Interviewer: The target is an NTF2 fold domain-containing protein from Capnocytophaga: MKKNANKHKKELARIADERLFLGKEYAESILKEVLTKNKTHNLLSRDEFQIIPDEKILLEVIEPILFKHYPKSVIEEQKPYEIHDFEQYFVVNGTLPMGIRGGTFEIIVRKKDAQILKLSHSR

The starting minibinder, 69 residues long, is: MNREEYYEYFSQMPEEELREALKRAYPGGHAEEMDKEKLAIFLAAARSDEENNKEAYEAIKEFLEERNQ

Modelled complex:
């Protein structure tokens, strides 16, 4: 009889494919610990480390956000973006061809922690 | 309808209706700060491109269906 062997094989396959989800209560507990203790033990706590260190990462972060708040084609028509690298910040705005009316998006991001200080679209 | 045709269509609607539609499509998108031409441009761009603006596209489609009710 191979019934016990099939059940054991199924159990092993189930364990290997299943993911341990820690659940919402666990996620809440680690969030509360961070908020109440102001404690971070990760690579992002060092002064010289930056979450957004360069233009490539900058674009990969900001474009999904822009496309969520504004029509994608409107934002893409504002390429090339004008990107200004200030030591701790990126300032980015869309561009339009000379003689074309309209406003552009503007977004300001802090490099260290990716905080968005401004997100707007003029006119 | 294509984007230009939608722009002409939205341009004929009252500004207040355009602002309401855009608020539904992009709740955090500053519709209160836009003039009528911008509202029409944004609505047309989103309504004409489902693939890239799926949530906004559906919200605008639903708004227009309610309006024609």
């Amino acid at each position: 009889m191979k019934k016990n062997a099939n059940k054991h094989k199924k159990e092993l396959a189930r364990i290997a494919d299943e993911r341990l989800f820690l659940g919402k209560e666990y996620a809440e507990s680690i969030l509360k610990e961070v908020l109440t203790k102001n404690k971070t033990h990760n690579l992002l706590s060092r002064d010289e480390f930056q979450i957004i260190p360069d233009e490539k990462i900058l674009l990969e972060v900001i474009e999904p956000i822009l496309f969520k708040h504004y029509p994608k084609s409107v934002i893409e028509e504002q390429k090339p973006y004008e990107i200004h690298d200030f030591e701790q910040y990126f300032v980015v705005n869309g561009t339009l061809p000379m003689g074309i009316r309209g406003g552009t998006f503007e977004i300001i991001v802090r490099k260290k922690d990716a905080q968005i200080l401004k997100l707007s679209h003029s006119r | 309808m294509n984007r230009e045709e939608y722009y002409e269509y939205f341009s004929q609607m009252p500004e207040e209706e355009l602002r309401e539609a855009l608020k539904r499509a992009y709740p955090g998108g500053h519709a209160e700060e836009m003039d009528k031409e911008k509202l029409a441009i944004f609505l047309a761009a989103a309504r004409s491109d489902e693939e890239n603006n799926k949530e906004a596209y559906e919200a605008i489609k639903e708004f227009l269906e309610e309006r024609n009710q």

Where do they meet?

Designer: Mainly along the target's Lys68 to Glu77, where helical residues flank a loop holding Tyr70 and Pro71, and at its His121 and Arg123. All structures here are models, and the outcomes are predictions drawn from them, not measurements. Each step is compared with the parent, the best design so far.

Interviewer: The first step swaps in Tyr26Phe and Met34Tyr, both in binder loop positions. Variant and parent bind about equally: true or false?

Designer: False; the variant is predicted to bind worse. The parent's Tyr26 lies against the target's Lys68, His69, Tyr70 and Pro71, while Met34 has no consistent partner. The variant finds no reliable placement, and neither swap can be singled out.

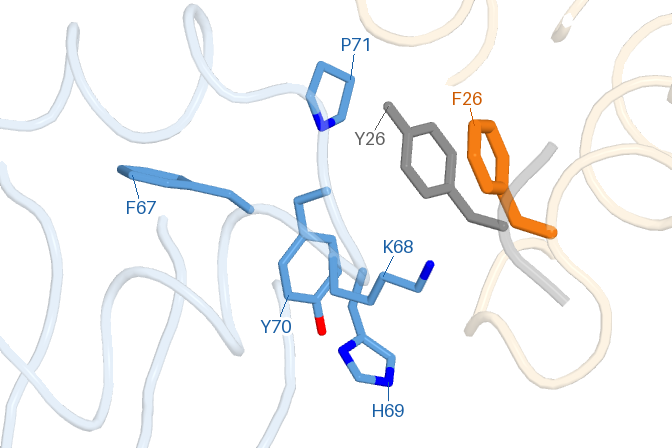
Tyr26Phe on the parent's pose near target Phe67 to Pro71, with the old side chain gray, the new orange and the target blue. Each close-up shows one of several predicted models, with close polar atoms joined by dashes; the text goes by what most predictions agree on, which may be fewer bonds.

Interviewer: What does Tyr26Phe with Asn52Asp do to binding?

Designer: Predicted binding weakens. The binder's loop residue Asn52 touches and hydrogen-bonds to target Lys72. Aspartate might seem a good partner for lysine, but the variant's position is too uncertain to read contacts.

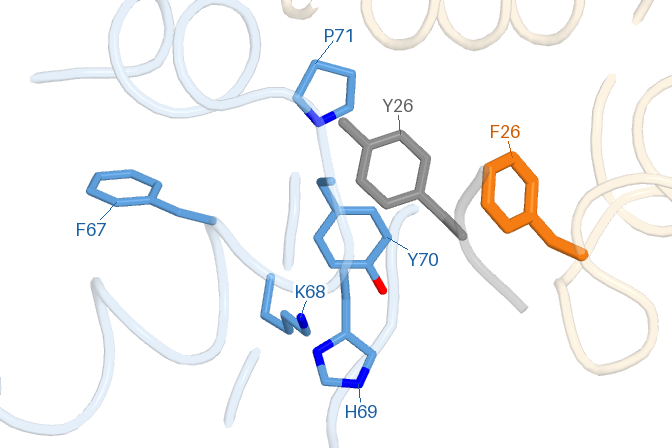
Tyr26Phe overlaid on the parent's pose, near target Phe67 to Pro71.

Interviewer: Could Arg3Asn, in the binder's first helix, tighten the hold?

Designer: No, the modelled hold is looser. Arg3 hydrogen-bonds to target Ser73 and forms a salt bridge with Glu77. Short, neutral asparagine probably cannot replace that, and no dependable pose emerges.

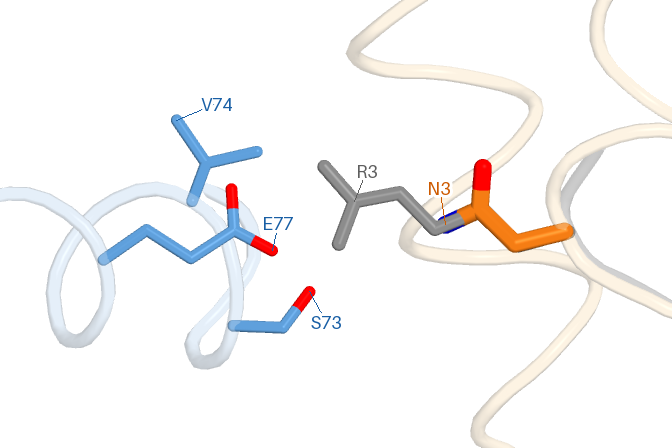
Arg3Asn overlaid on the parent's pose, near target Ser73, Val74 and Glu77.

Interviewer: Does Met34Tyr alone weaken binding?

Designer: In the prediction, yes. The complex becomes uncertain, though Met34 has no steady contact to lose, so the contacts offer no explanation.

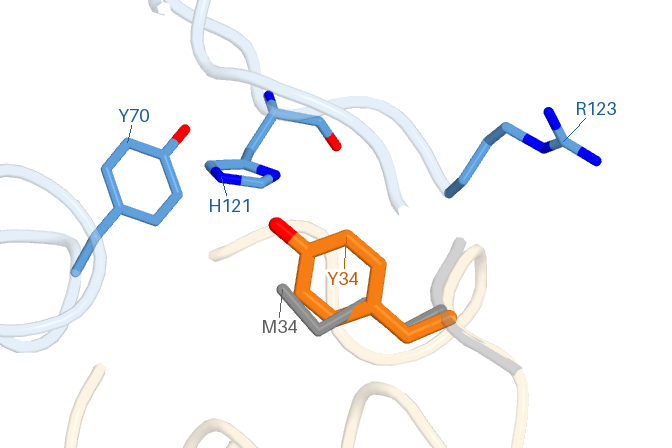
Met34Tyr overlaid on the parent's pose, near target Tyr70, His121 and Arg123.

Interviewer: A verdict on Arg3Leu with Glu37Leu?

Designer: Decline, as computed. Arg3 pairs with target Glu77, and Glu37, in the binder's third helix, with target Arg101. Leucine can form neither salt bridge, which may be why no clear pose appears.

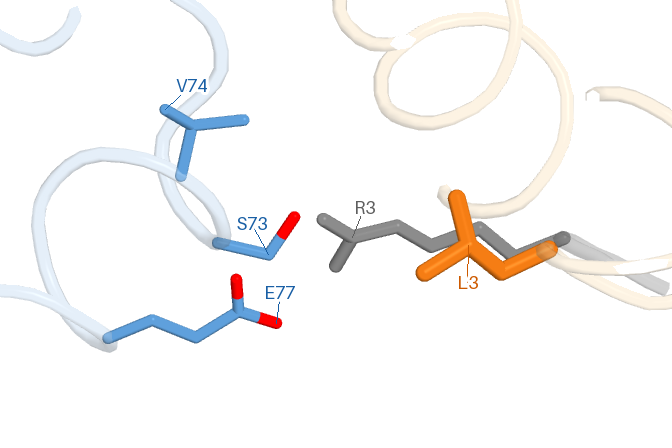
Arg3Leu overlaid on the parent's pose, near target Ser73, Val74 and Glu77.

Interviewer: Tyr26Trp binds about as well as the parent. True or false?

Designer: False; it is expected to bind worse, and its placement is unreliable. The larger double ring may not fit where tyrosine meets the target's Lys68 to Pro71.

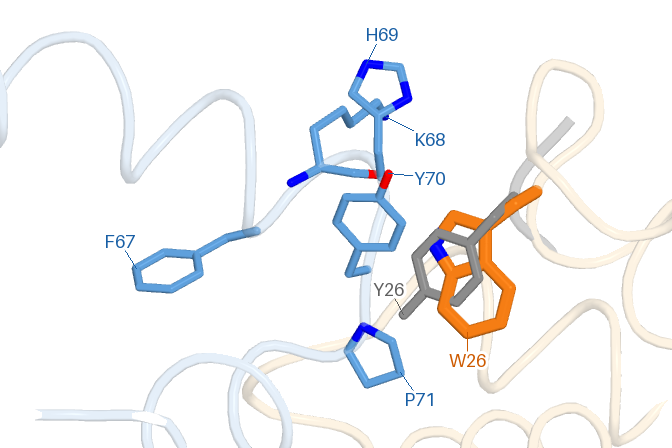
Tyr26Trp near target Phe67 to Pro71.

Interviewer: What follows from Lys38His, in the third helix?

Designer: Predicted binding is about unchanged, but the binder sits differently. Lys38 rests against target His121 and Arg123, whereas His38 touches Gln115 and hydrogen-bonds to the backbone of Asp113 and Gln115. With no gain, the starting design stays the parent.

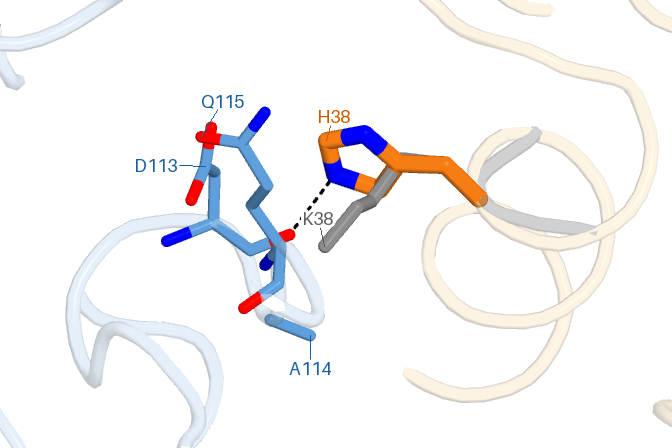
Lys38His with the parent overlaid on the new pose, near target Asp113, Ala114 and Gln115.

Interviewer: Could Gly29Ala with Lys38Thr give a tighter hold?

Designer: Yes, a tighter modelled hold, and both swaps carry forward. In the binder's loop, Gly29 only grazes target His69, while Ala29 sits against Tyr70. Thr38 leaves His121 and just brushes Arg123, and the binder's His30 loses its contact with Tyr70 and its hydrogen bond to the Leu119 backbone. The added methyl may help, as may removing a positive charge beside Arg123; the two effects cannot be separated.

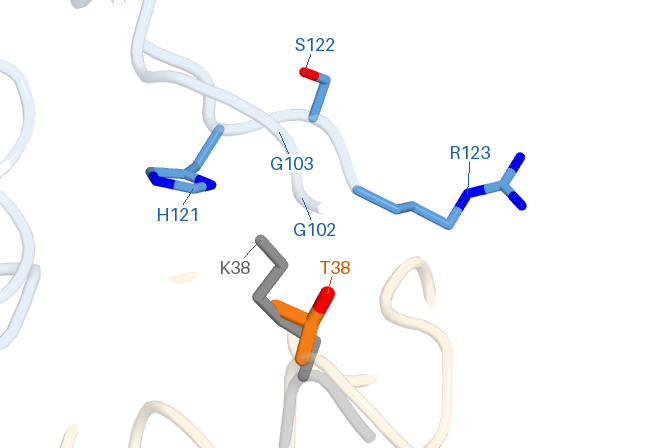
Lys38Thr near target Gly102, Gly103, His121, Ser122 and Arg123.

Interviewer: On this new parent, does Tyr26Phe weaken binding?

Designer: It is predicted to. Phe26 keeps the target's His69, Tyr70 and Pro71 but loses Lys68. Only a hydroxyl is removed, so that group seems to matter, although no hydrogen bond from it shows.

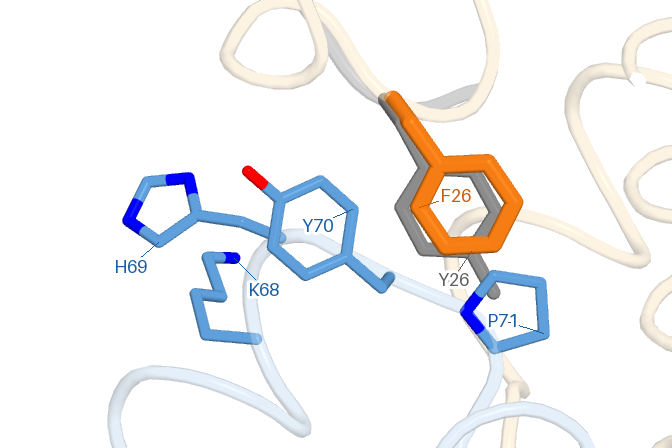
Tyr26Phe near target Lys68, His69, Tyr70 and Pro71.

Interviewer: And His30Gly?

Designer: Improvement, by prediction, so it joins the parent. Neither residue now holds a steady target contact, leaving the gain unexplained. Perhaps glycine lets the loop bend more comfortably.

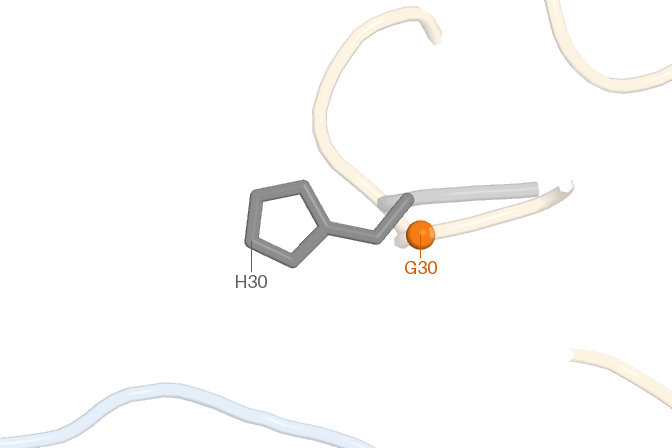
His30Gly, with no target residue close enough to be drawn.

Interviewer: Asn52Asp alone leaves binding about equal. True or false?

Designer: False; computed binding is far worse. Both residues lie against target Lys72, so contacts do not account for it. Evidently a nearby lysine is no guarantee that a negative charge will help.

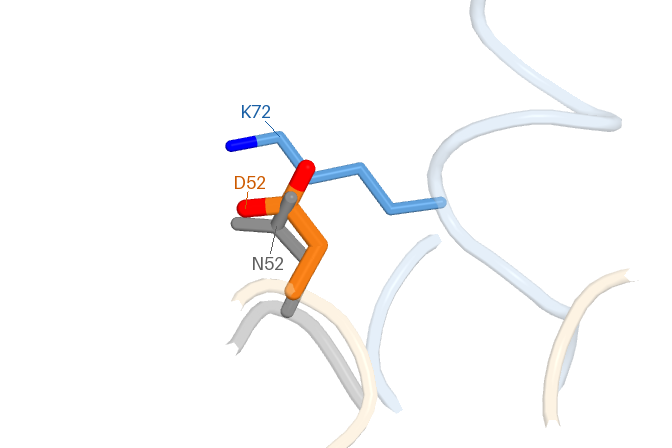
Asn52Asp beside target Lys72.

Interviewer: What is the effect of Met34Tyr with Arg47Tyr?

Designer: Predicted binding strengthens, making this the parent. Met34 by now rests on target Arg123, and Tyr34 does too, offering a ring to arginine's flat, charged end. Position 47, in the third helix, has no regular partner before or after. The binder's Ala46 gains Pro71, while Ala29 loses Tyr70. Since Met34Tyr alone fares worse in the starting design, the gain may depend on Arg47Tyr or on the swaps already kept.

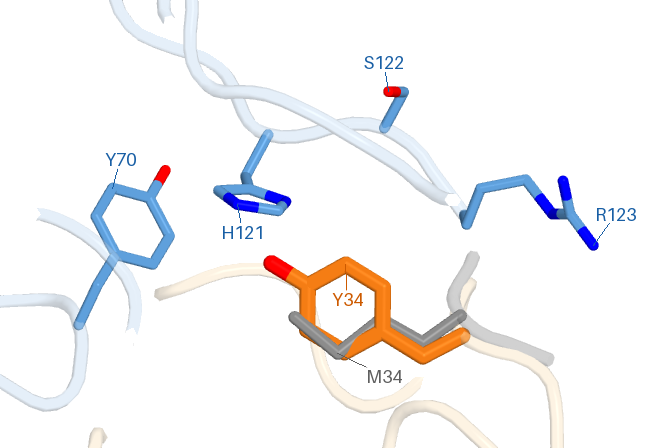
Met34Tyr near target Tyr70, His121, Ser122 and Arg123.

Interviewer: Could Tyr34Arg with Asn53Asp tighten the hold?

Designer: No, the expected hold is much looser. Arg34 keeps target Arg123, adds His121 and hydrogen-bonds to the backbone of both, and Ala29 regains Tyr70. But loop residue 53 loses its hydrogen bond to the Lys72 backbone, only skimming Pro71 and Lys72. The binder's Asp35 also loses its backbone hydrogen bond with Arg123, and Ala46 leaves Pro71. Those losses plausibly outweigh the gains, with either swap possibly responsible.

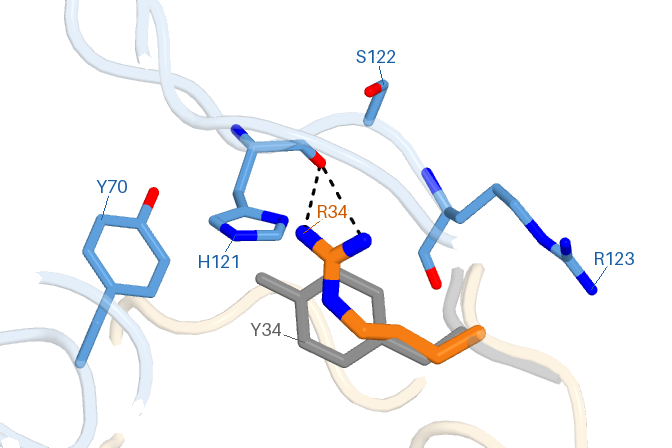
Tyr34Arg near target Tyr70, His121, Ser122 and Arg123.

Interviewer: Do Arg3Asn and Tyr26Phe together weaken binding?

Designer: Yes, according to the model. Asn3 gives up the target's Ser73 and Glu77, while Phe26 retains tyrosine's partners, Lys68 included. The lost polar links are a likely cost, though each swap also fares worse alone in an earlier parent.

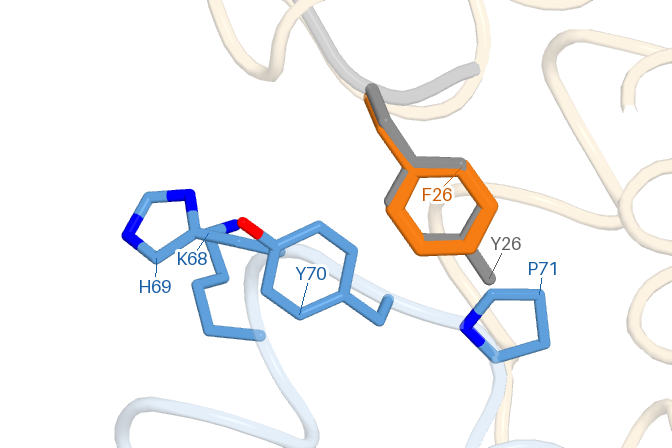
Tyr26Phe near target Lys68, His69, Tyr70 and Pro71.

Interviewer: How would you sum up Tyr26Ile with Asn52His?

Designer: A steep predicted decline. Branched isoleucine replaces the flat ring against the target's Lys68 to Pro71, and histidine brings more bulk beside Lys72. Either could disturb the fit, and no trustworthy pose remains to show which.

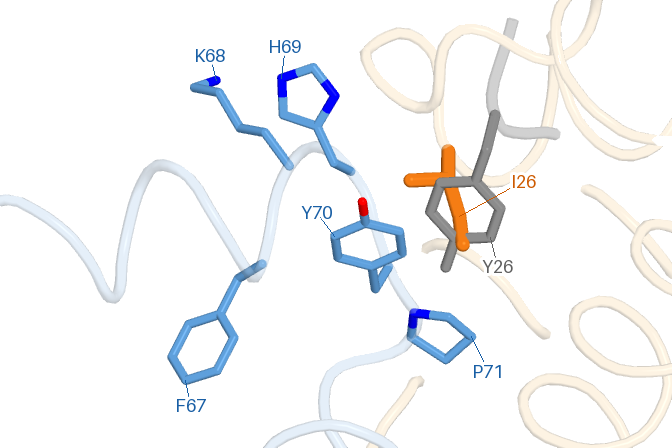
Tyr26Ile near target Phe67 to Pro71.

Interviewer: Glu33Met with Tyr34Asn roughly matches the parent. True or false?

Designer: False; it is predicted to bind far worse. In the binder's loop, Glu33 is marginally in touch with target Arg123, and Met33 has no lasting contact. Asn34 scarcely reaches the arginine that tyrosine lies against. Losing both a ring and a negative charge probably leaves Arg123 poorly served.

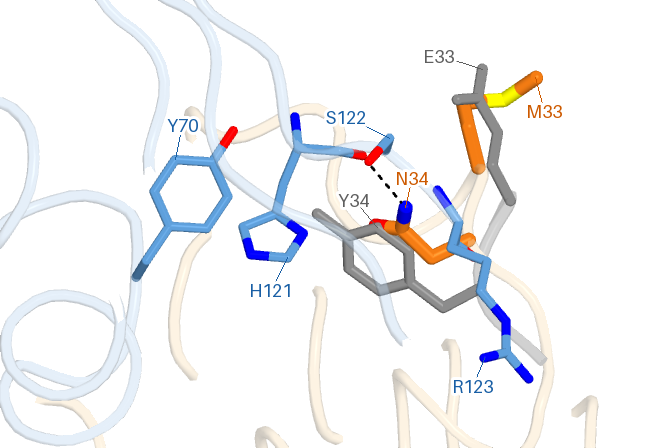
Tyr34Asn and Glu33Met near target Tyr70, His121, Ser122 and Arg123.

Interviewer: What does Tyr26Phe alone do in the current parent?

Designer: Computed binding weakens, and the parent stays. Phe26 meets target His69, Tyr70 and Pro71 but drops Lys68. That contact survives when the swap accompanies Arg3Asn, so its loss may not be the whole explanation.

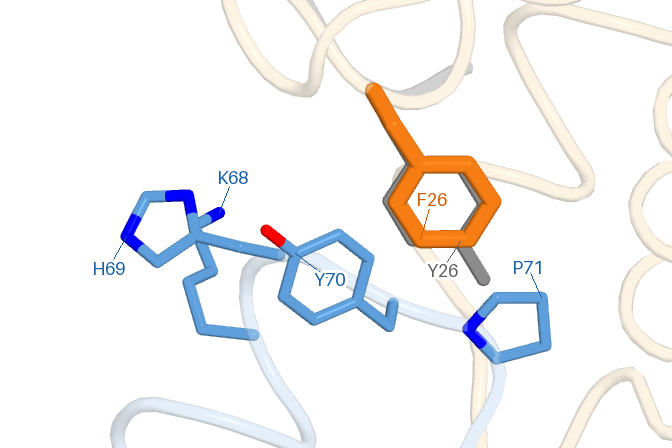
Tyr26Phe near target Lys68, His69, Tyr70 and Pro71.

Interviewer: Which design comes out best overall?

Designer: The one carrying Gly29Ala, His30Gly, Met34Tyr, Lys38Thr and Arg47Tyr. It is predicted to bind far better than the start, with a confidently modelled interface. Its sequence is: MNREEYYEYFSQMPEEELREALKRAYPGAGAEEYDKETLAIFLAAAYSDEENNKEAYEAIKEFLEERNQ

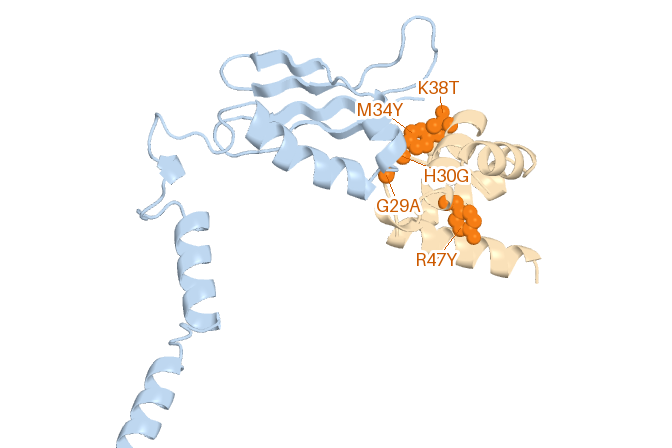
The final complex, with the target pale blue, the binder pale orange and the changed side chains as orange spheres.

Interviewer: So what does this target want from a binder?

Designer: The predictions favor a ring and small nonpolar side chains around the target's Tyr70 and Pro71. Binder Tyr26 spans Lys68 to Pro71, Phe42 covers Pro71, Val74 and His121, Ala45 and Ala46 flank Pro71, and Ala29 meets His69.

Polar partners surround that core. Binder Arg3 reaches Ser73 and Glu77, Glu55 pairs with Lys68, and the neutral Asn52 and Asn53 hold the side chain and backbone of Lys72. Target Arg123 receives Tyr34's ring, a salt bridge and backbone hydrogen bond from Asp35, and a hydrogen bond to its backbone from the small, polar Thr38. Glycine suits position 30. Positions 35, 42, 45, 46 and 55 are never varied, so their case rests on contacts alone.

The predictions argue against replacing Tyr26, even with another aromatic, against removing Arg3's reach and charge, and against aspartate at 52. Less certainly, because they appear only in pairs, they disfavor aspartate at 53, histidine at 52, and arginine or asparagine at 34.